# Reading a minibinder interface through its side chains

The target was a bacterial DUF5618 domain-containing protein, and the starting design was a helical minibinder of 93 residues. All structures and binding changes described here are computational predictions, not experimental observations.

Target sequence: MQNLAKEKISYAKRLLRNAKEELKKAGIDTKSGIYKDLKHVSIASGTAYLAGLEALKAIFMKFKLVDEKSAIQKLKNVNAYTELLKKLNIGKDQDVLLNLLDNAYIILHVSGYYRELRDKKAIDSGFEKVEKMIEIAEKYLRDESR

Starting design: NDEDEELFSDVEASNAFQRLLFEMAESGDDPEADKKAAKKFAKRLTSKQKKAVLELIEGFRKELRENIPEESRKNFRENSNRALDRIEDALKQ

Predicted complex (target, then binder):
Amino acid sequence: MQNLAKEKISYAKRLLRNAKEELKKAGIDTKSGIYKDLKHVSIASGTAYLAGLEALKAIFMKFKLVDEKSAIQKLKNVNAYTELLKKLNIGKDQDVLLNLLDNAYIILHVSGYYRELRDKKAIDSGFEKVEKMIEIAEKYLRDESR
Amino acid sequence: NDEDEELFSDVEASNAFQRLLFEMAESGDDPEADKKAAKKFAKRLTSKQKKAVLELIEGFRKELRENIPEESRKNFRENSNRALDRIEDALKQ
């Protein structure tokens, strides 16, 4: 159902907006360039990473590689996402999305969420990767609703 | 003015390492610039912080090996591991 893919991209946008709002609560030490509150950054980083994953789910649903039920069963780790990305055959955007996912995984999921990364430039770079993932996903969803 | 900078706090050391790693991995291979930046970073670490950063380096190598193994992602892995190698080398000198 085409509506499910559009719902996933809308949800991805809401998650990213919520993550940005959470990040603002962390405060910034302008001398060090480090966000002040570890908890807010960790939550924001995890939420932004999930937004990127939801954007990928939207593309997978658009190309009928998963439906809502099989997405839950198949997409349990980052490698499952990369395997489905390889099956899209969407030219250079496939490689771009793979690189964006690798960067979002390392910067936000591994570092921001688990490794206590709070450096503003690094965290913001991770958020920019997710923004680009959502932009690419929207491109494929705006073309013909079917 | 190339004065030695003040030593990092533990929070600053971890964050500076991770920022340096990501910046080096994204900026093309420039051995002299990378070695200079890594040396400048290493000079600001205590011995305890160097050990902690070496442990983080091994954690990132494990993540790359286990969760980014595919040949189609070779460039991301190679760029990341090259940066890790240069930072590690500076810590051991």

Along the binder's first helix, Asn15 and Gln18 hydrogen-bonded to the backbone of a target loop spanning Arg115 to Asp119. Binder Phe22 lay against target Ile106, Ile107 and Ser111, while binder Arg19 and Glu26 formed salt bridges with target Asp119 and Lys129, respectively.

From the binder's third helix, Glu63 and Asn67 hydrogen-bonded to target Tyr105. The following loop placed Ile68 against target Asp102 and Ile106, and paired Arg73 with the same aspartate. Phe76, on the binder's fourth helix, covered target Asp102, Asn103 and Ile106.

Each variant was made from, and compared with, the best design so far, called the parent.

## 1. V11P and I68L

Predicted affinity for the V11P, I68L variant stayed about the same. In the binder's loop, Leu68 kept isoleucine's contact with target Ile106 and traded Asp102 for Tyr105. Binder position 11 only grazed target Arg118, before and after. Proline can strain a helix and may have masked a benefit from leucine. Neither replacement was kept.

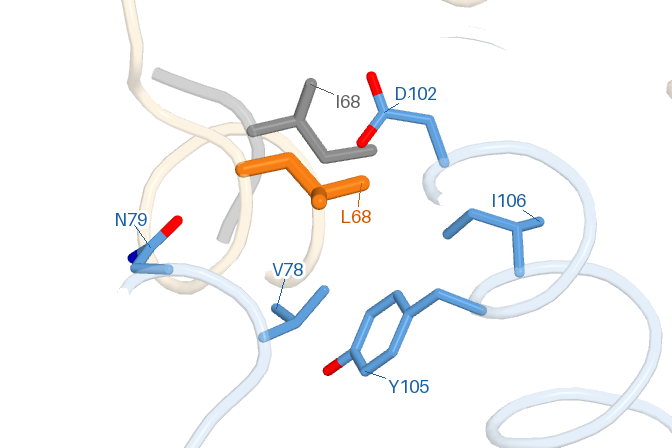
I68L near target Asp102, Tyr105 and Ile106, with the old side chain gray, the new one orange and target residues blue. Only one of the repeated predictions is pictured each time, with dashes for its possible hydrogen bonds; a bond that most other predictions lack is treated as absent in the text.

## 2. E26L and F60G

With E26L and F60G, the complex was predicted to form far less readily, and no reliable binding geometry emerged. Leucine could not maintain Glu26's salt bridge to target Lys129. Binder Phe60 had only brushed the target, but glycine may have destabilized the third helix. The parent stayed.

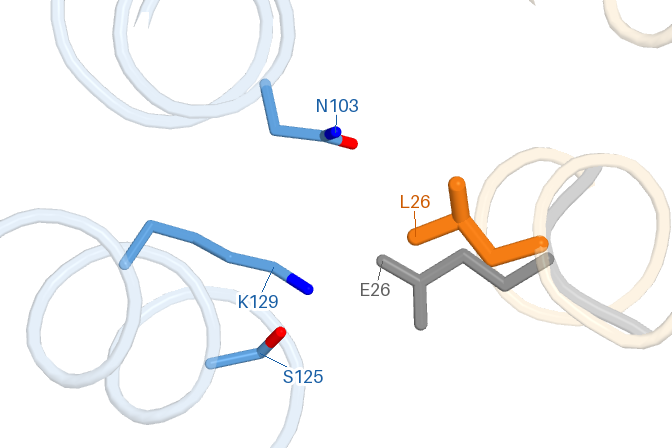
E26L, overlaid on the parent's pose, near target Asn103, Ser125 and Lys129.

## 3. N15D, F22L and R73I

Following N15D, F22L and R73I, predicted binding was greatly reduced. The variant could not be placed with confidence and was dropped. Asp15 would bring a negative charge toward target Asp119, Leu22 would offer less surface to the target's isoleucines, and Ile73 could not pair with target Asp102. Any of these might have contributed.

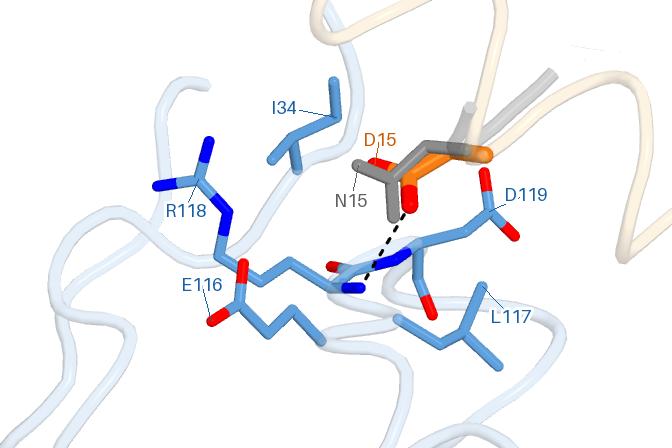
N15D beside target Ile34, Arg118 and Asp119.

## 4. E12N, L56A and F76L

Predicted affinity for the E12N, L56A, F76L variant went down, so the parent remained. Binder positions 12 and 56 were marginal to the interface in both designs. The clearest loss was on the fourth helix, where Leu76 still reached target Asp102 but no longer Asn103 or Ile106, suggesting that this surface needed the breadth of a ring.

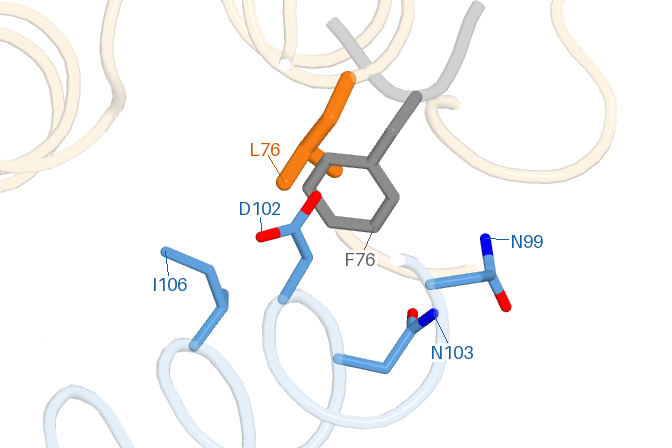
F76L facing target Asp102, Asn103 and Ile106.

## 5. S27A and I68L

With S27A and I68L, the complex was predicted to form much more readily, and this variant became the parent. Where Ile68 had met target Asp102 and Ile106, Leu68 nestled among Val78, Tyr105 and Ile106, a more hydrophobic setting. Binder Arg73 also gained packing against target Asp102.

Binder position 27 made no lasting target contact, though alanine may have steadied the first helix. Since I68L had brought no gain alongside V11P, the credit could not go to leucine alone.

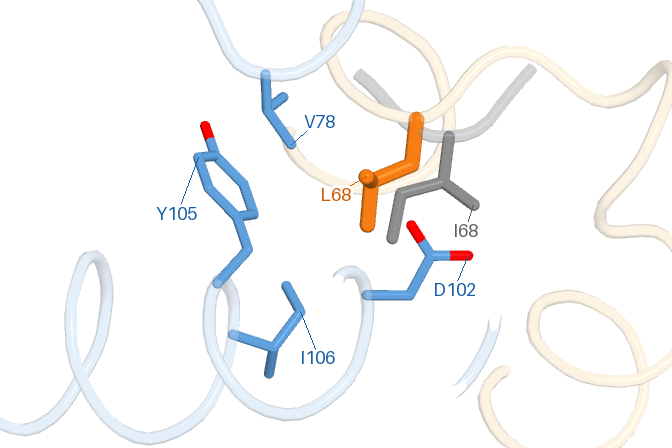
I68L among target Val78, Asp102, Tyr105 and Ile106.

## 6. V11P and N15S

Following V11P and N15S, modelled binding fell sharply, leaving no dependable pose, and the pair was discarded. Both original residues had rested on target Ile34, and Asn15 had hydrogen-bonded to the backbone of target Arg118 and Asp119. Serine's shorter reach and proline's distortion of the helix were both plausible causes.

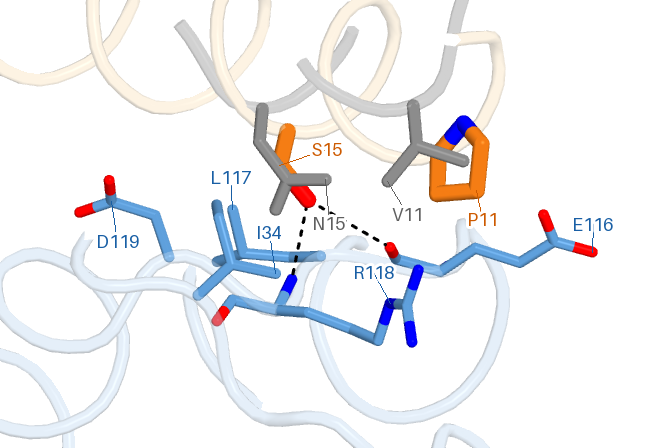
N15S and V11P near target Ile34, Arg118 and Asp119.

## 7. E71G and R73F

Predicted affinity for the E71G, R73F variant dropped steeply, and the parent stayed. Binder Phe73 lay against target Thr82, Leu98 and Asp102, but lacked arginine's hydrogen bond to Thr82 and salt bridge to Asp102. Packing apparently could not replace those polar links. Binder position 71 hardly met target Lys86 either way, although glycine may have loosened the loop.

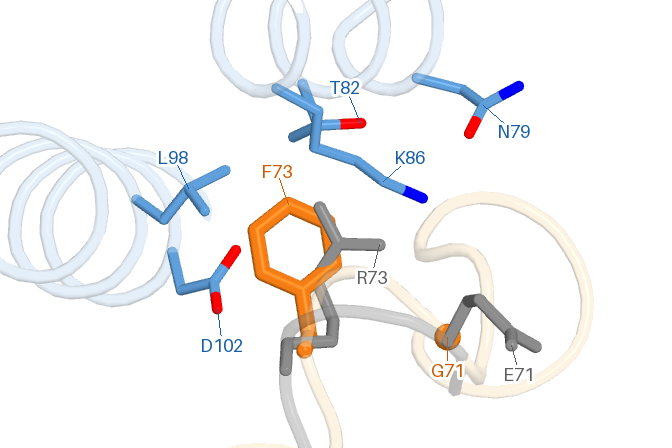
R73F and E71G with target Thr82, Lys86, Leu98 and Asp102.

## 8. R19Q, S72Y and R73W

With R19Q, S72Y and R73W, the complex was expected to form far less readily. Its geometry was uncertain, and nothing was kept. Replacing the binder's arginines removed the positive partners of target Asp119 and Asp102, a likely cost. The effect of tyrosine at position 72, where serine had touched target Lys86, could not be separated out.

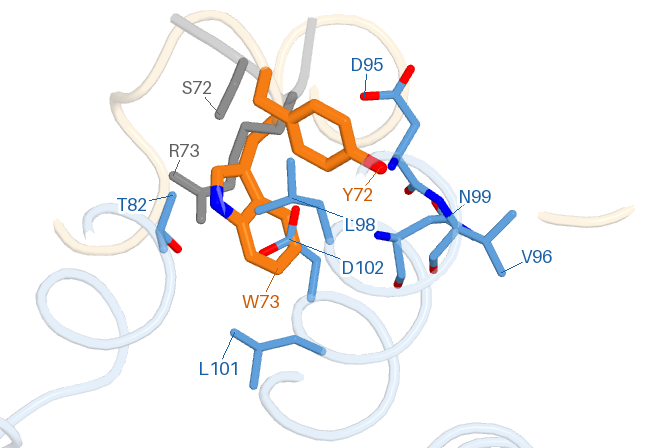
R73W and S72Y, overlaid on the parent's pose, near target Thr82, Leu98 and Asp102.

## 9. N1S, N15S and A16N

Following N1S, N15S and A16N, predicted binding was much weaker, and the parent was retained. Binder Ser15 kept the hydrogen bond to the backbone of target Arg118, but lost the one to Asp119 and the packing against Ile34. Binder Ser1 had no stable target contact, and Asn16 merely skimmed target Ile34. As in variant 6, serine seemed too short to stand in for asparagine.

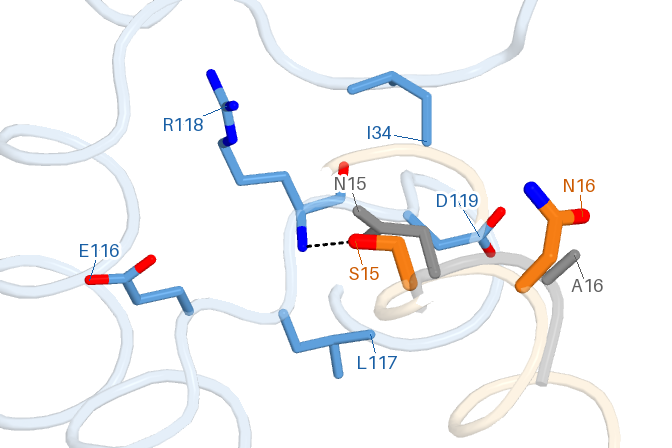
N15S and A16N beside target Ile34, Arg118 and Asp119.

## 10. E63L, R73K and F76K

Predicted affinity for the E63L, R73K, F76K variant went far down, with no trustworthy pose, and it was set aside. Leucine could not reproduce Glu63's hydrogen bond to target Tyr105. In the binder's loop, Lys73 preserved the charge but not arginine's hydrogen-bonding geometry, while F76K put a charged chain where a ring had covered target Ile106. The damage may have been shared.

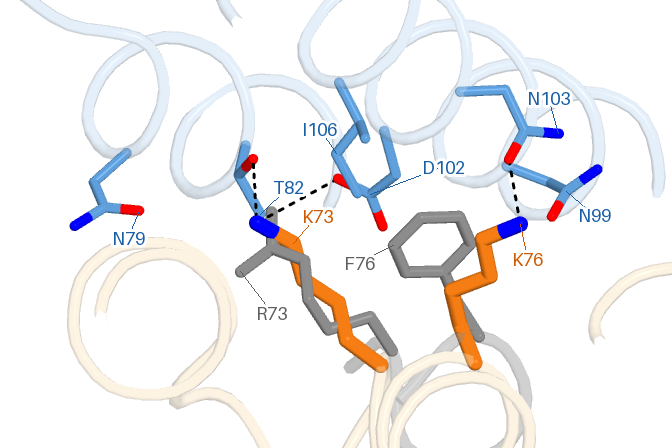
F76K and R73K near target Thr82, Asp102, Asn103 and Ile106.

## 11. N15H and E26Q

With N15H and E26Q, the modelled complex formed much less readily and had no well-defined arrangement. Histidine may have been too bulky for Asn15's place against the target loop, and neutral glutamine gave up the salt bridge to target Lys129. Neither was carried forward.

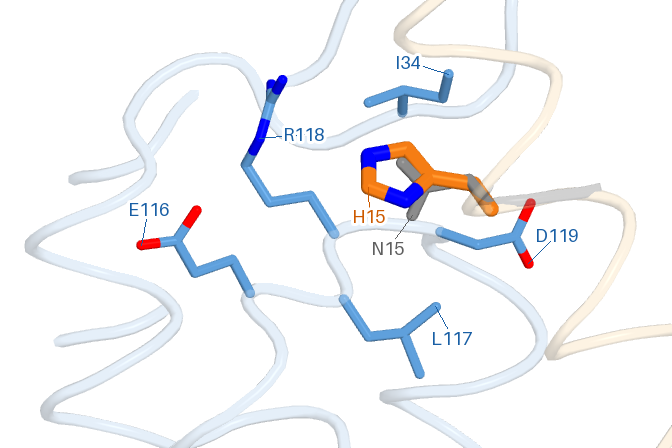
N15H next to target Ile34, Arg118 and Asp119.

## 12. N1S, L7K and S72F

Following N1S, L7K and S72F, predicted binding was enhanced, and all three entered the parent. Binder Ser72 had touched only target Lys86, whereas Phe72 spread across Asn79, Glu83 and Lys86. Even polar residues offer stretches of carbon on which a ring can rest. This was the likeliest source of the gain, since binder positions 1 and 7 had no persistent target contact, but it was not tested alone.

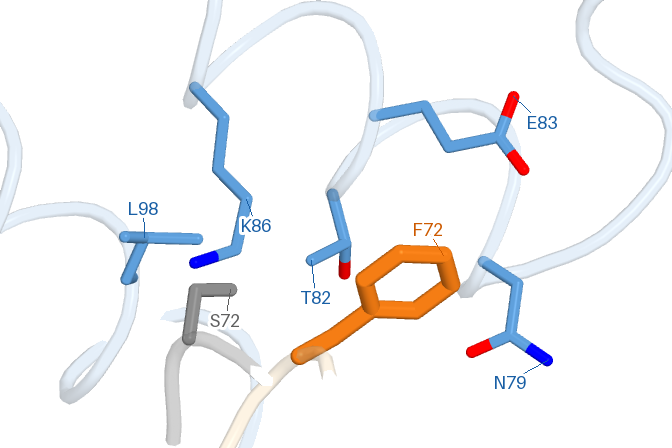
S72F alongside target Asn79, Thr82, Glu83 and Lys86.

## 13. F22Y and S80H

Predicted affinity for the F22Y, S80H variant went up, making it the parent. Binder Tyr22 preserved the ring's packing and added hydrogen bonds to target Ser111 and the backbone of Ile106. Tyrosine appeared to suit a greasy patch with polar partners at its edge. On the binder's fourth helix, His80 came just within reach of target Asn103 and Ile106 and may also have helped.

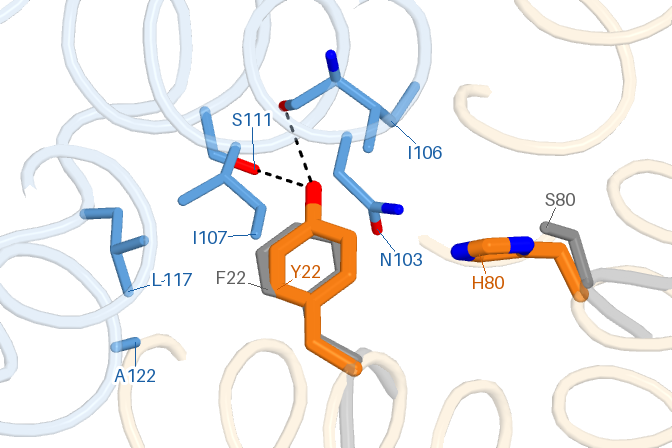
F22Y and S80H with target Asn103, Ile106, Ile107 and Ser111.

## 14. Y22F, E26R and N67I

With Y22F, E26R and N67I, the complex was predicted to form far less readily, so the parent stood. Binder Phe22 kept its packing but lost tyrosine's hydrogen bonds. Reversing the charge at position 26 broke the salt bridge to target Lys129. Binder Ile67 still leaned on target Tyr105, without Asn67's backbone hydrogen bond to target Asn79. Neighboring binder residues picked up bonds to Asn79, evidently too little to compensate.

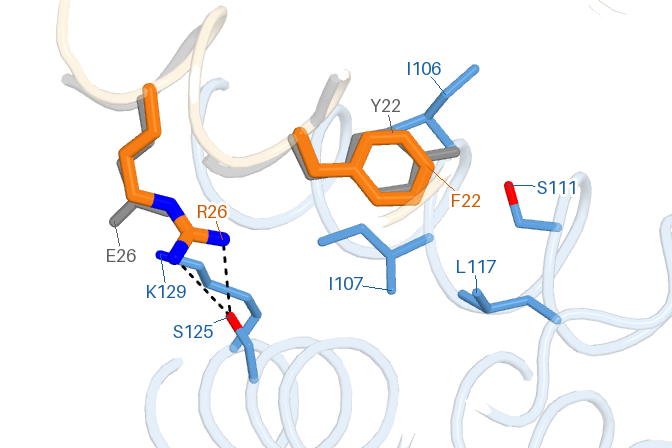
Y22F and E26R near target Ile106, Ser111, Ser125 and Lys129.

## 15. Y22M, L56R and F72H

Following Y22M, L56R and F72H, computed binding was strongly reduced, and the variant was dropped. Binder Met22 held on to target Ile107 but shifted toward Ala122 and Ser125, forfeiting the hydrogen bonds. Binder His72 reached only target Lys86, and position 56 remained at the fringe of target Arg115. The losses at binder positions 22 and 72 probably mattered most.

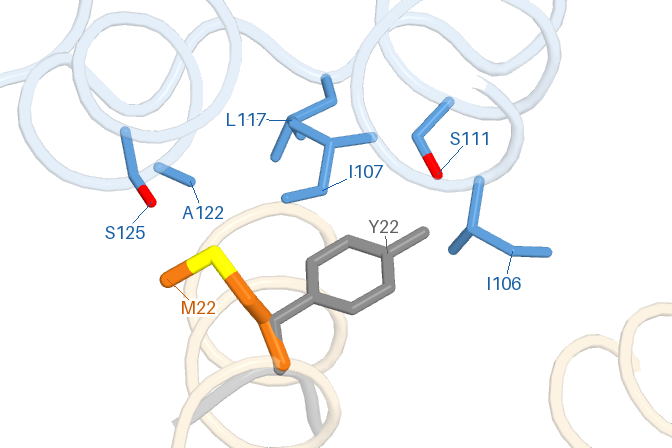
Y22M among target Ile106, Ile107, Ser111, Ala122 and Ser125.

## 16. F60I and F76A

Predicted affinity for the F60I, F76A variant fell a long way, and its placement was unresolved. In the parent, which was retained, both phenylalanines pressed against target Ile106. Shrinking them together probably stripped away hydrophobic cover and may have disturbed the binder's own packing.

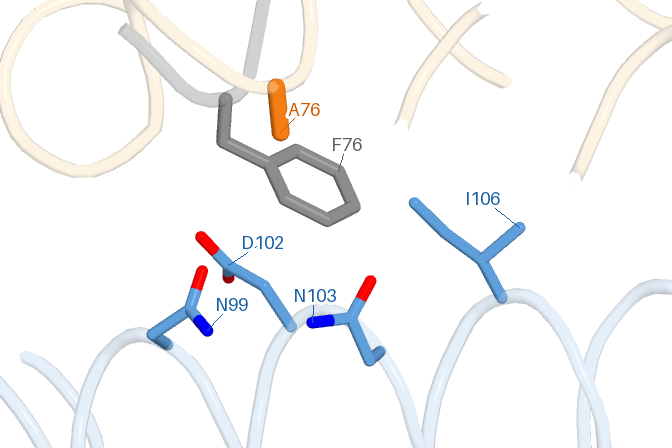
F76A opposite target Asp102, Asn103 and Ile106.

## 17. R19K and F76I

With R19K and F76I, the complex was computed to form much less readily, and neither was kept. Despite its charge, binder Lys19 lost the salt bridge to target Asp119 while remaining close to the similarly charged target Lys121. Binder Ile76, like leucine earlier, touched only target Asp102. Preserving charge or hydrophobicity without the original shape seemed insufficient.

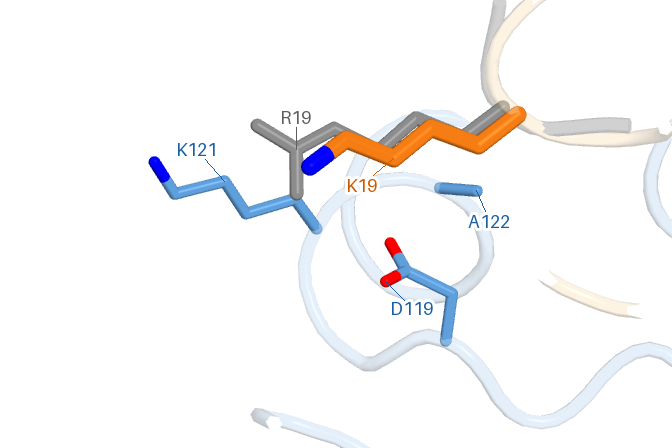
R19K beside target Asp119, Lys121 and Ala122.

## What this target wants from a binder

The best design was variant 13, predicted to bind far better than the start. It carried N1S, L7K, F22Y, S27A, I68L, S72F and S80H.

Final design: SDEDEEKFSDVEASNAFQRLLYEMAEAGDDPEADKKAAKKFAKRLTSKQKKAVLELIEGFRKELRENLPEEFRKNFRENHNRALDRIEDALKQ

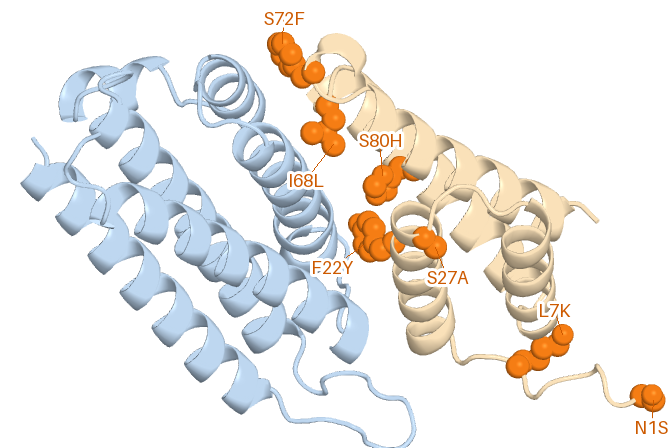
The final complex, with the target pale blue, the binder pale orange and side chains that differ from the start shown as orange spheres.

Because replacements always came in groups, preferences at single positions remained inferences. Around target Tyr105, Ile106 and Ile107, the predictions favored hydrophobic cover from the binder: a tyrosine at 22 that also hydrogen-bonded, phenylalanines at 60 and 76, and leucine at 68, which ended up against target Tyr105. A phenylalanine at 72 extended the interface along the target helix from Asn79 to Lys86.

They also favored precisely matched polar side chains on the binder: Asn15 and the never-replaced Gln18 for the target loop's backbone, Arg19 and Arg73 for target Asp119 and Asp102, Glu26 for target Lys129, and Glu63 for target Tyr105. They disfavored variants that shrank the interface rings, removed those salt bridges or replaced binder Asn15, even when a replacement looked conservative.